# Designing a minibinder for a DUF306 protein

A histidine on a beta strand, with a tyrosine and a phenylalanine nearby and charged loops on either side, marks this site on a DUF306 domain-containing protein from Gammaproteobacteria. The starting binder is a helical protein of 71 residues.

Target sequence: MRGLLLLAAIGAALTGCAGDSVKLKQDHSYVVEWIGERPLMDYAHLTVTLGADGRAYGNGGCNHWFAPYTVDGDSLSFGKIGSTRKLCAEALMEQEHRFFQALQGVQRWDISPIEQTRFWPAEGKPIRLWLEEG

Starting binder: GLFDDDFLEMVIDWFKEGNEKNPINFGKYFIRNSDREERREFVREVLEYMEERGIESPIAAKVLSEVLKSL

Predicted structure:
């Protein structure tokens, strides 16, 4: 006697909606909004550019910075941060130091539901960035 | 100087790679995000670093020329 088991569970998981075009961009400038639990001080301009050659650079608020970086899927890491040696106001220099320390702790990236780029440490709050329109 | 050796070494590594896209992009960033004193010191310190180490690069000449033109 015939046993016809039609298990046609075609679960078409329709992924790839409105978020498909939002990715971590190389050779574009990102502007920092938050470093972990702290927003930037007023008028500070901190940036990250991920060079396609594996070198990142930008503005730390006072100094220009650079570091090697790697990205593989959602994994992201920065090497030793080098920078210029300008002296600025103490509060700005302290924020810059926190930014460099936060960059060195980054282990992954993602995109938030509002399409903000986030660089995550192993534990704690991320660096939050927006693609700079330019 | 204004630039530490780690910074200069990274910039020089760009100049030695034979692909000018990334060094040119950094040059554009730097011109946009620096004052005249920083740009003058960049050219001087990079040239000194290269001379001390016997480094020559057509890419470096191109980037430094663009920074100089921005003064």
């Amino acid at each position: 006697m015939r046993g016809l088991l039609l298990l046609a569970a075609i679960g078409a998981a329709l992924t790839g909606c409105a978020g498909d075009s939002v990715k971590l961009k190389q050779d574009h400038s990102y502007v920092v909004e938050w470093i972990g639990e702290r927003p930037l001080m007023d008028y500070a301009h901190l940036t990250v550019t991920l060079g396609a050659d594996g070198r990142a650079y930008g503005n730390g608020g006072c100094n220009h910075w650079f570091a090697p970086y790697t990205v593989d899927g959602d994994s992201l890491s920065f090497g030793k941060i080098g920078s210029t040696r300008k002296l600025c106001a103490e509060a700005l220099m302290e924020q810059e130091h926190r930014f460099f320390q936060a960059l060195q702790g980054v282990q992954r990236w993602d995109i938030s539901p509002i399409e903000q780029t986030r660089f995550w440490p192993a534990e704690g709050k991320p660096i939050r960035l927006w693609l700079e329109e330019g | 100087g204004l630039f530490d050796d780690d910074f200069l070494e990274m910039v020089i590594d760009w100049f030695k790679e034979g692909n000018e896209k990334n060094p040119i992009n950094f040059g554009k960033y730097f011109i946009r995000n620096s004052d005249r004193e920083e740009r003058r010191e960049f050219v001087r310190e990079v040239l000194e670093y290269m001379e001390e180490r016997g480094i020559e690069s057509p890419i470096a000449a191109k980037v430094l020329s663009e920074v100089l033109k921005s003064l």

All structures and binding effects here are computed predictions, not experimental measurements. Each trial makes one change to the baseline, the best binder design so far.

## Trial 1: F30Y

Problem: F30, in binder helix 2, rests against target H64. Does F30Y reduce predicted affinity?

Solution: Yes, sharply. The binder can no longer be placed confidently on the target, which suggests there is little room for the added hydroxyl. F30 stays.

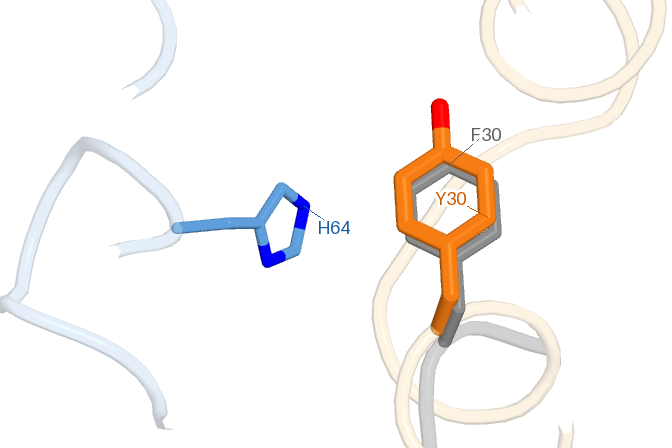
F30Y beside target H64, with the old side chain gray, the new one orange and target residues blue. Each close-up shows one of several predicted models, with close polar atoms joined by dashes; the discussion ignores those that don't recur across predictions.

## Trial 2: M10V

Problem: M10, in binder helix 1, touches target R55 and F66. Does M10V render the modelled binder less effective?

Solution: Yes, less effective. Valine keeps F66 but loses R55, and binder L2 loses target T84. The short, branched side chain probably lacks methionine's reach. M10 stays.

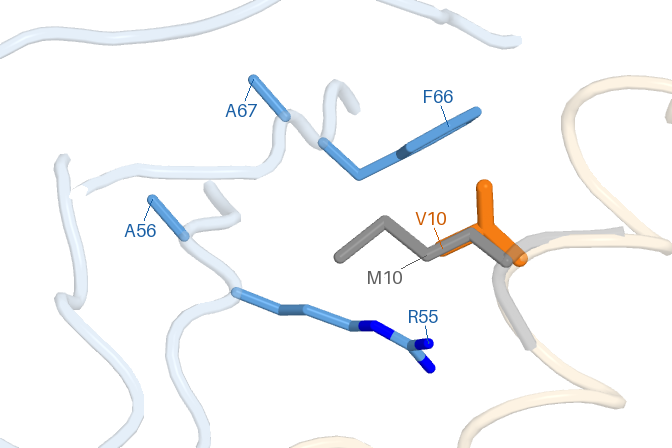
M10V with target R55 and F66.

## Trial 3: Y29W

Problem: Y29, in binder helix 2, lies against target Y57, G58 and H64, hydrogen bonding to H64 and the backbone of G58 and N59. What is the predicted effect of Y29W on binding?

Solution: Strongly positive. Tryptophan covers the same residues without those hydrogen bonds, so its broader ring may suit the flat surface over glycine better. Elsewhere, binder D4 gains contact with target G82 and hydrogen bonds to the S83 backbone, while binder M10, W14 and K21 lose target R55, Y57 and D27, respectively. Y29W joins the baseline.

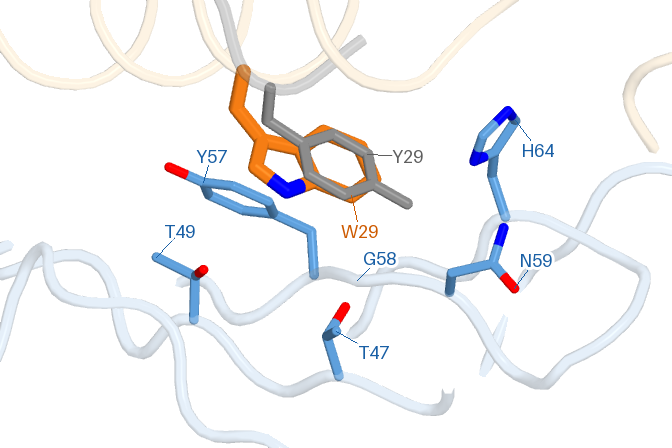
Y29W with target Y57, G58, N59 and H64.

## Trial 4: E38Q

Problem: E38, in binder helix 3, hydrogen bonds to target H64 and lies against K86 in a salt bridge. Does E38Q reduce predicted affinity?

Solution: Yes, greatly, and no reliable complex emerges. Glutamine is similar in size but neutral, so the charge facing target K86 probably matters. E38 stays.

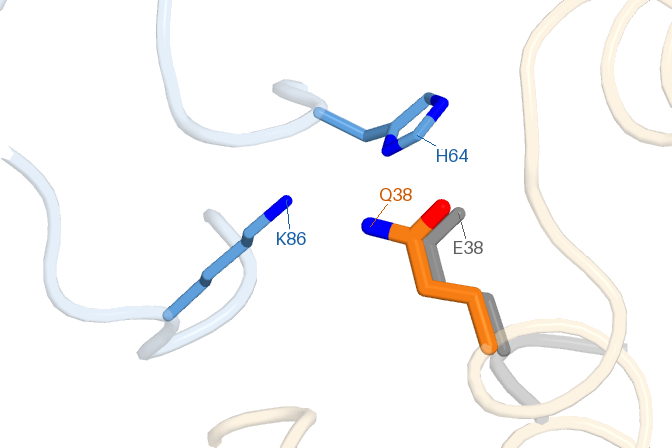
E38Q with target H64 and K86.

## Trial 5: N22Q

Problem: N22, in binder helix 2, touches target D53. Is N22Q expected to make binding less effective?

Solution: No, more effective. Glutamine keeps D53, reaches target G51 and D27, and hydrogen bonds to D27. Its extra methylene seems to bring the amide within range. N22Q joins the baseline.

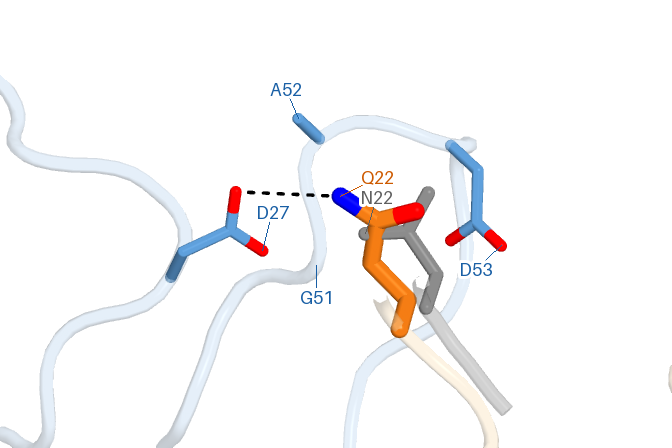
N22Q with target D27, G51 and D53.

## Trial 6: N25K

Problem: N25, in binder helix 2, only grazes target Y57. How does N25K affect predicted binding?

Solution: Neutral. Lysine forms a salt bridge with target D27, while binder Q22 trades target G51 for packing and a backbone hydrogen bond at A52. An exposed ion pair may gain little over contact with water. N25 stays.

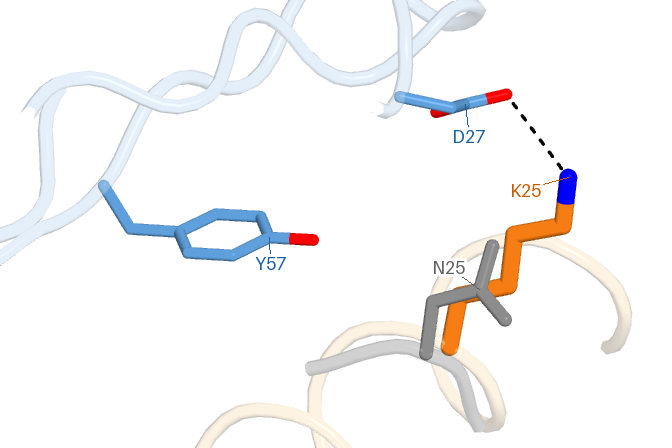
N25K with target D27 and Y57.

## Trial 7: I59T

Problem: I59, in binder helix 4, has no lasting contact with the target. Does I59T reduce computed affinity?

Solution: No, it leaves it about as is. Threonine also makes no consistent contact, the likely reason. The baseline stands.

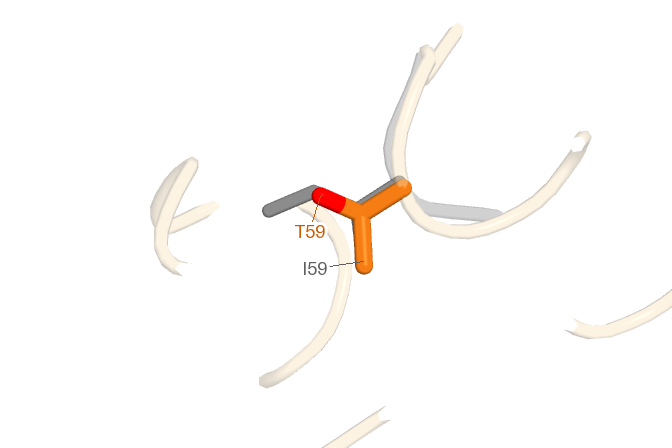
I59T, with no target residue close enough to draw.

## Trial 8: D4S

Problem: D4, in the binder's opening loop, touches target G82, S83 and R85 and hydrogen bonds to the S83 backbone. Does D4S make predicted binding less effective?

Solution: Yes, less effective. Serine keeps the hydrogen bonds but loses the packing, and binder M10 loses target P68. Aspartate may fill this spot better, and its charge may suit nearby R85. D4 stays.

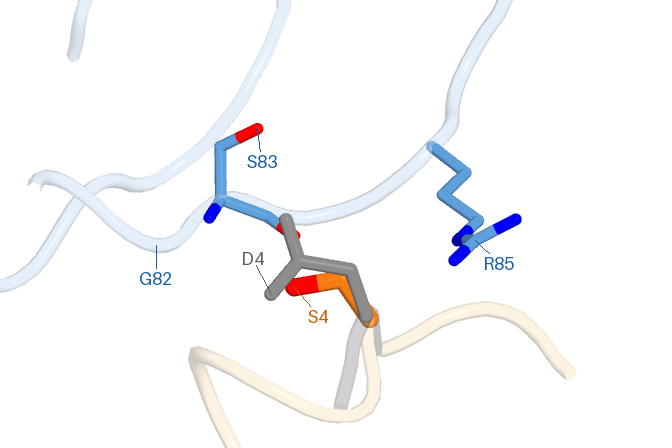
D4S with target G82, S83 and R85.

## Trial 9: V11L

Problem: V11, in binder helix 1, sits against target F66. What is the modelled effect of V11L on binding?

Solution: Negative. Leucine still touches F66, and binder W14 and W29 gain target Y57 and N59, respectively. However, binder D4 loses its G82 contact and S83 hydrogen bonds on the target. The added bulk may shift the helix and its preceding loop. V11 stays.

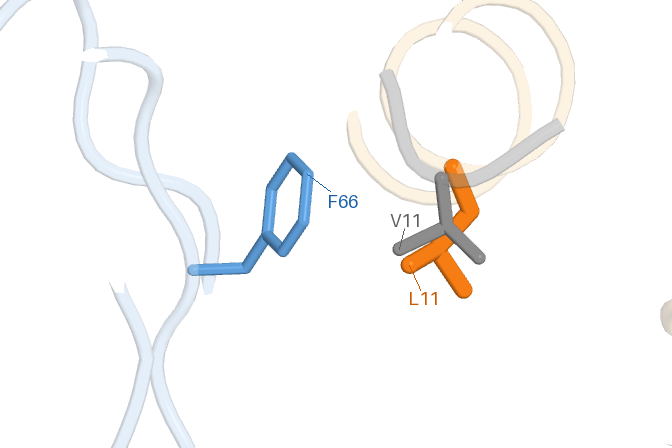
V11L with target F66.

## Trial 10: S34A

Problem: S34, in a binder loop, just brushes target H64. Does S34A lower predicted affinity?

Solution: No, it is essentially unchanged. Alanine is similarly marginal, and the backbone of binder N33 loses its hydrogen bond to H64, apparently at little cost. S34 stays.

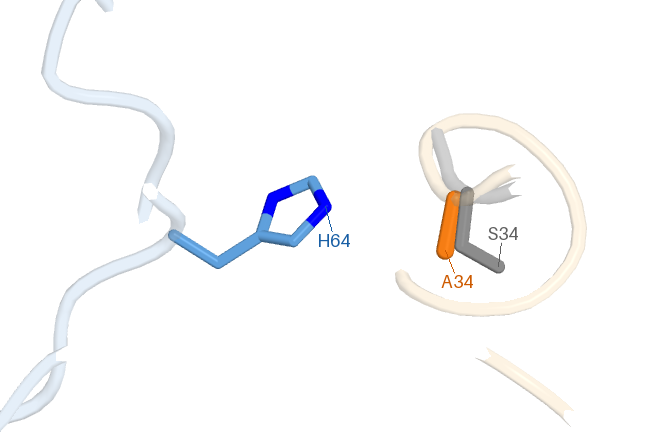
S34A with target H64.

## Trial 11: E17N

Problem: E17, in a binder loop, forms a salt bridge with target R55 but lies near the like-charged D53. Does E17N render the modelled binder less effective?

Solution: No, about equally effective. Asparagine has no lasting target contact, so losing an attraction and a repulsion together may cancel out. E17 stays.

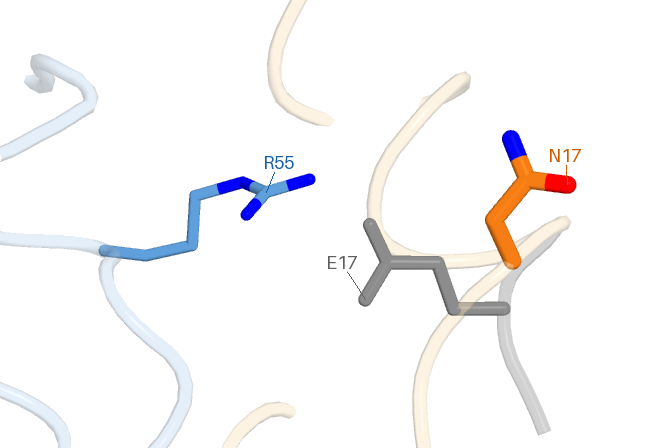
E17N with target R55.

## Trial 12: E51R

Problem: E51, in binder helix 3, makes no consistent target contact. What is the predicted effect of E51R on binding?

Solution: Neutral. Arginine finds no partner on the target either, so the reversed charge is probably too distant to matter. The baseline stands.

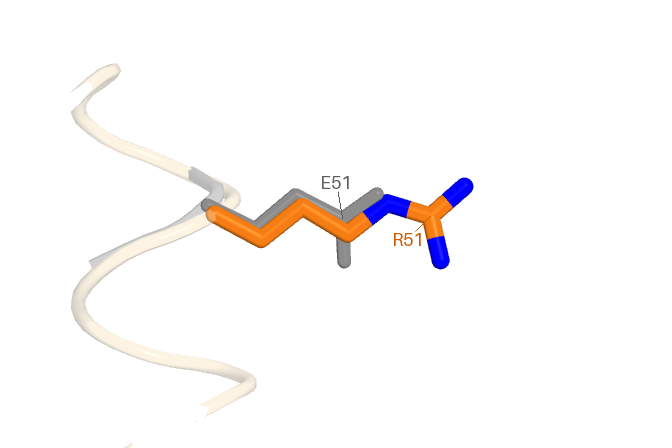
E51R, with no target residue near enough to show.

## Trial 13: P23E

Problem: P23, in binder helix 2, lightly touches target D53. Does P23E reduce expected affinity?

Solution: Yes, severely, leaving the binder's placement uncertain. Proline's slight contact does not explain this. Its rigidity may shape the helix, or D53 may repel glutamate. P23 stays.

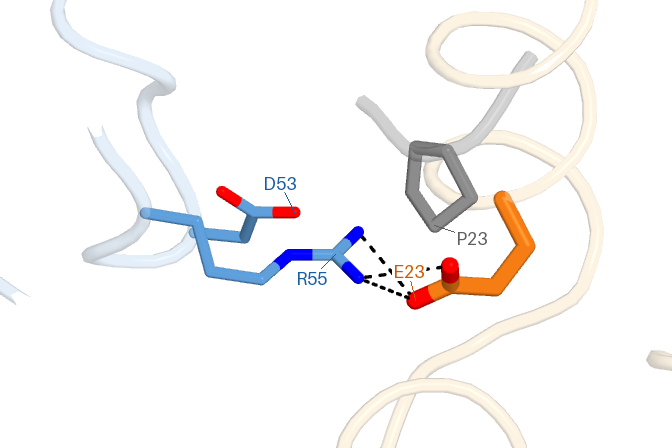
P23E with target D53 and R55.

## Trial 14: Q22E

Problem: Binder Q22 touches target D27, G51 and D53, hydrogen bonding to D27. Does Q22E make computed binding less effective?

Solution: No, about equally effective. Glutamate brings negative charge near both aspartates and loses the D27 bond, and binder E38 loses its packing against target K86. However, the new residue touches target G51, A52 and D53 and hydrogen bonds to the A52 backbone, which may compensate. Q22 stays.

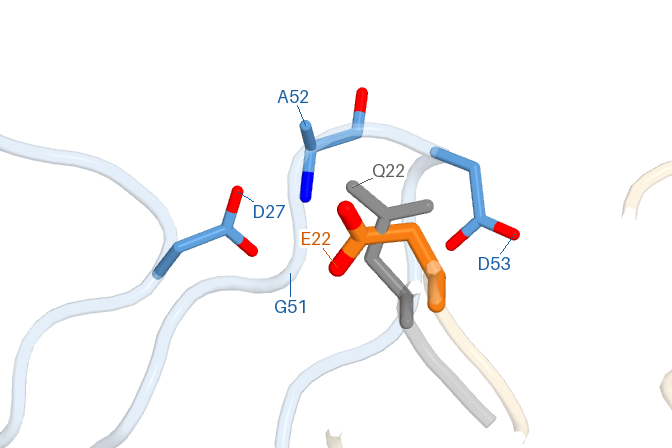
Q22E with target D27, G51, A52 and D53.

## Trial 15: E17W

Problem: Binder E17 pairs with target R55, close to D53. What does E17W do to predicted binding?

Solution: Neutral. Like asparagine, tryptophan never settles against the target, suggesting that this loop position contributes little overall. E17 stays.

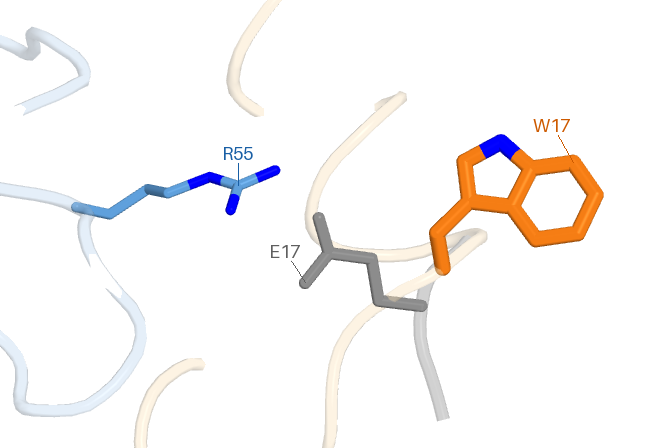
E17W with target R55.

## Trial 16: Q22R

Problem: Binder Q22 sits by target G51 and the acidic D27 and D53. Does Q22R reduce predicted affinity?

Solution: Yes, greatly. Arginine forms a salt bridge with D27 and touches target A52 and D53, while binder F7 and W14 gain target H64 and Y57, respectively. These contacts do not explain the loss. Since glutamine and glutamate fare alike and asparagine worse, length may matter more than charge. Q22 stays.

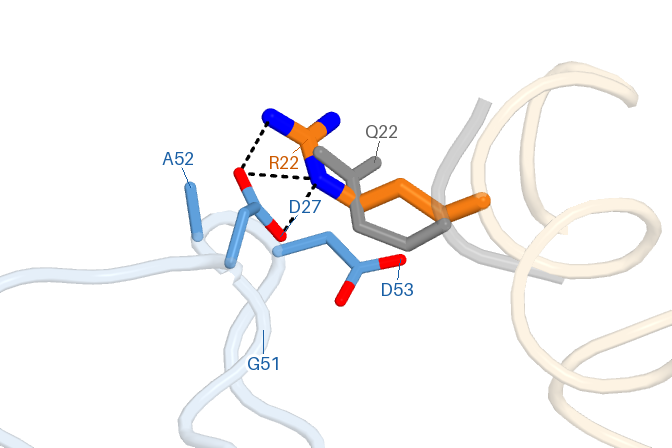
Q22R with target D27, A52 and D53.

## Trial 17: F7R

Problem: F7, in binder helix 1, nestles among target W65, F66, G82 and S83. Does F7R render the modelled binder less effective?

Solution: Yes, far less effective, with no trustworthy bound arrangement. A flexible, charged side chain is probably a poor substitute for a flat, nonpolar ring here. F7 stays.

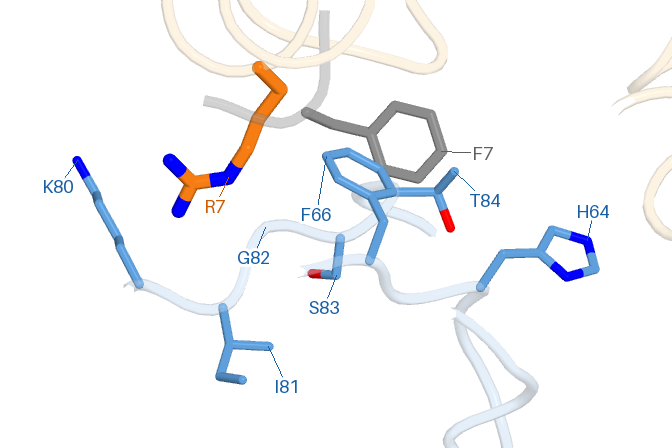
F7R with target F66, K80, G82 and S83.

## Trial 18: F7D

Problem: Binder F7 spans the target's W65–F66 strand and G82–S83 loop. What is the predicted effect of F7D on binding?

Solution: Strongly negative. Aspartate touches F66 and G82, forms a salt bridge with target K80 and hydrogen bonds to the S83 backbone, but loses W65. Despite gains elsewhere, binder D4 also loses its G82 contact and S83 hydrogen bonds. With either charge faring badly, nonpolar packing seems to be what matters. F7 stays.

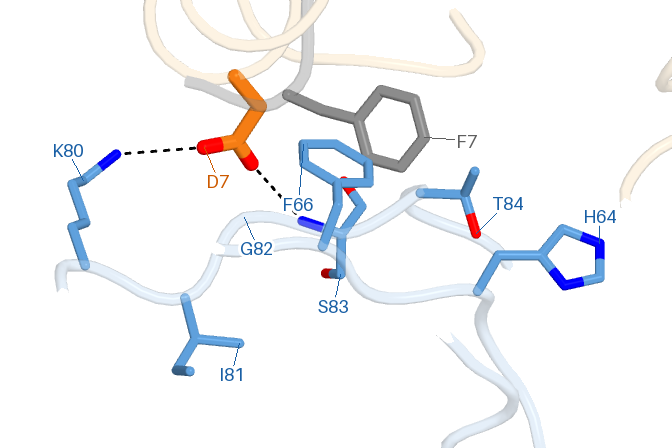
F7D with target F66, K80, G82 and S83.

## Trial 19: N25D

Problem: Binder N25 scarcely reaches target Y57. Does N25D reduce computed affinity?

Solution: No, it stays about the same, although aspartate sits near the like-charged target D27. Tolerance of either charge suggests a peripheral, water-exposed position. N25 stays.

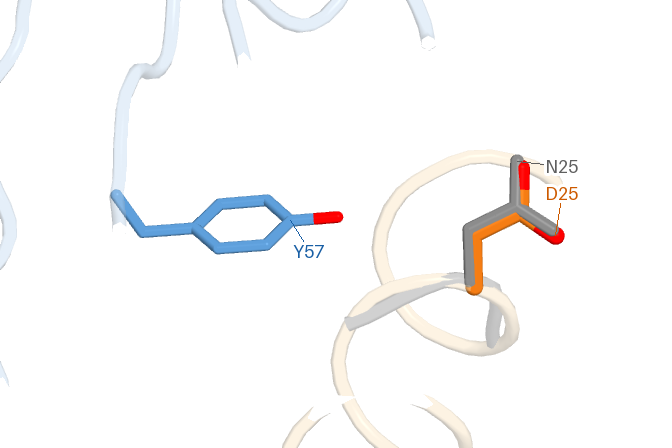
N25D with target Y57.

## The resulting design

The best design carries Y29W and N22Q. It is predicted to bind far better than the start, and its interface is modelled with confidence.

Final binder: GLFDDDFLEMVIDWFKEGNEKQPINFGKWFIRNSDREERREFVREVLEYMEERGIESPIAAKVLSEVLKSL

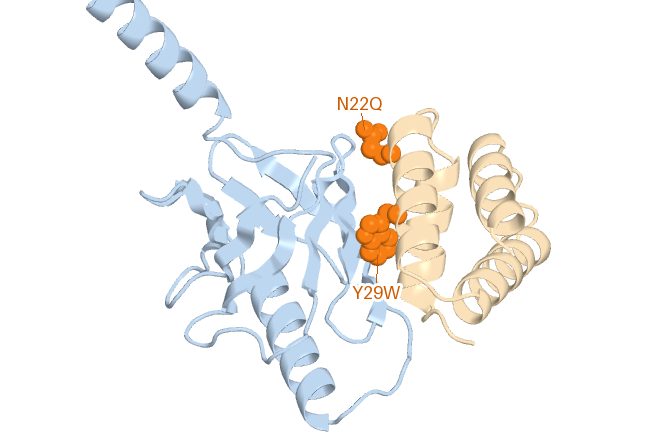
The final complex, with the target pale blue, the binder pale orange and the side chains changed by Y29W and N22Q as orange spheres.

## What this target wants from a binder

The predictions favor aromatic and nonpolar side chains across the target's strands. Binder W29 covers target Y57, G58 and H64, flanked by binder F26 and F30. Around target F66, they favor the binder's F7 ring, long M10 and compact V11, alongside binder W14, which also hydrogen bonds to target D53.

At the edges, the favored design holds the target's G82–K86 loop with binder L2, F3 and D4, partly through backbone hydrogen bonds. Acidic binder D6 and E38 pair with target K80 and K86, respectively. Binder position 22 does best with the length of glutamine or glutamate.

The predictions argue against charge at binder position 7, shortening 4 or 10, enlarging 11, arginine at 22, replacing proline 23 with glutamate, adding a hydroxyl at 30 and neutralizing 38. Binder positions 17, 25, 34, 51 and 59 tolerate the changes tried. A new salt bridge alone does not ensure better predicted binding, and fit appears to count for more.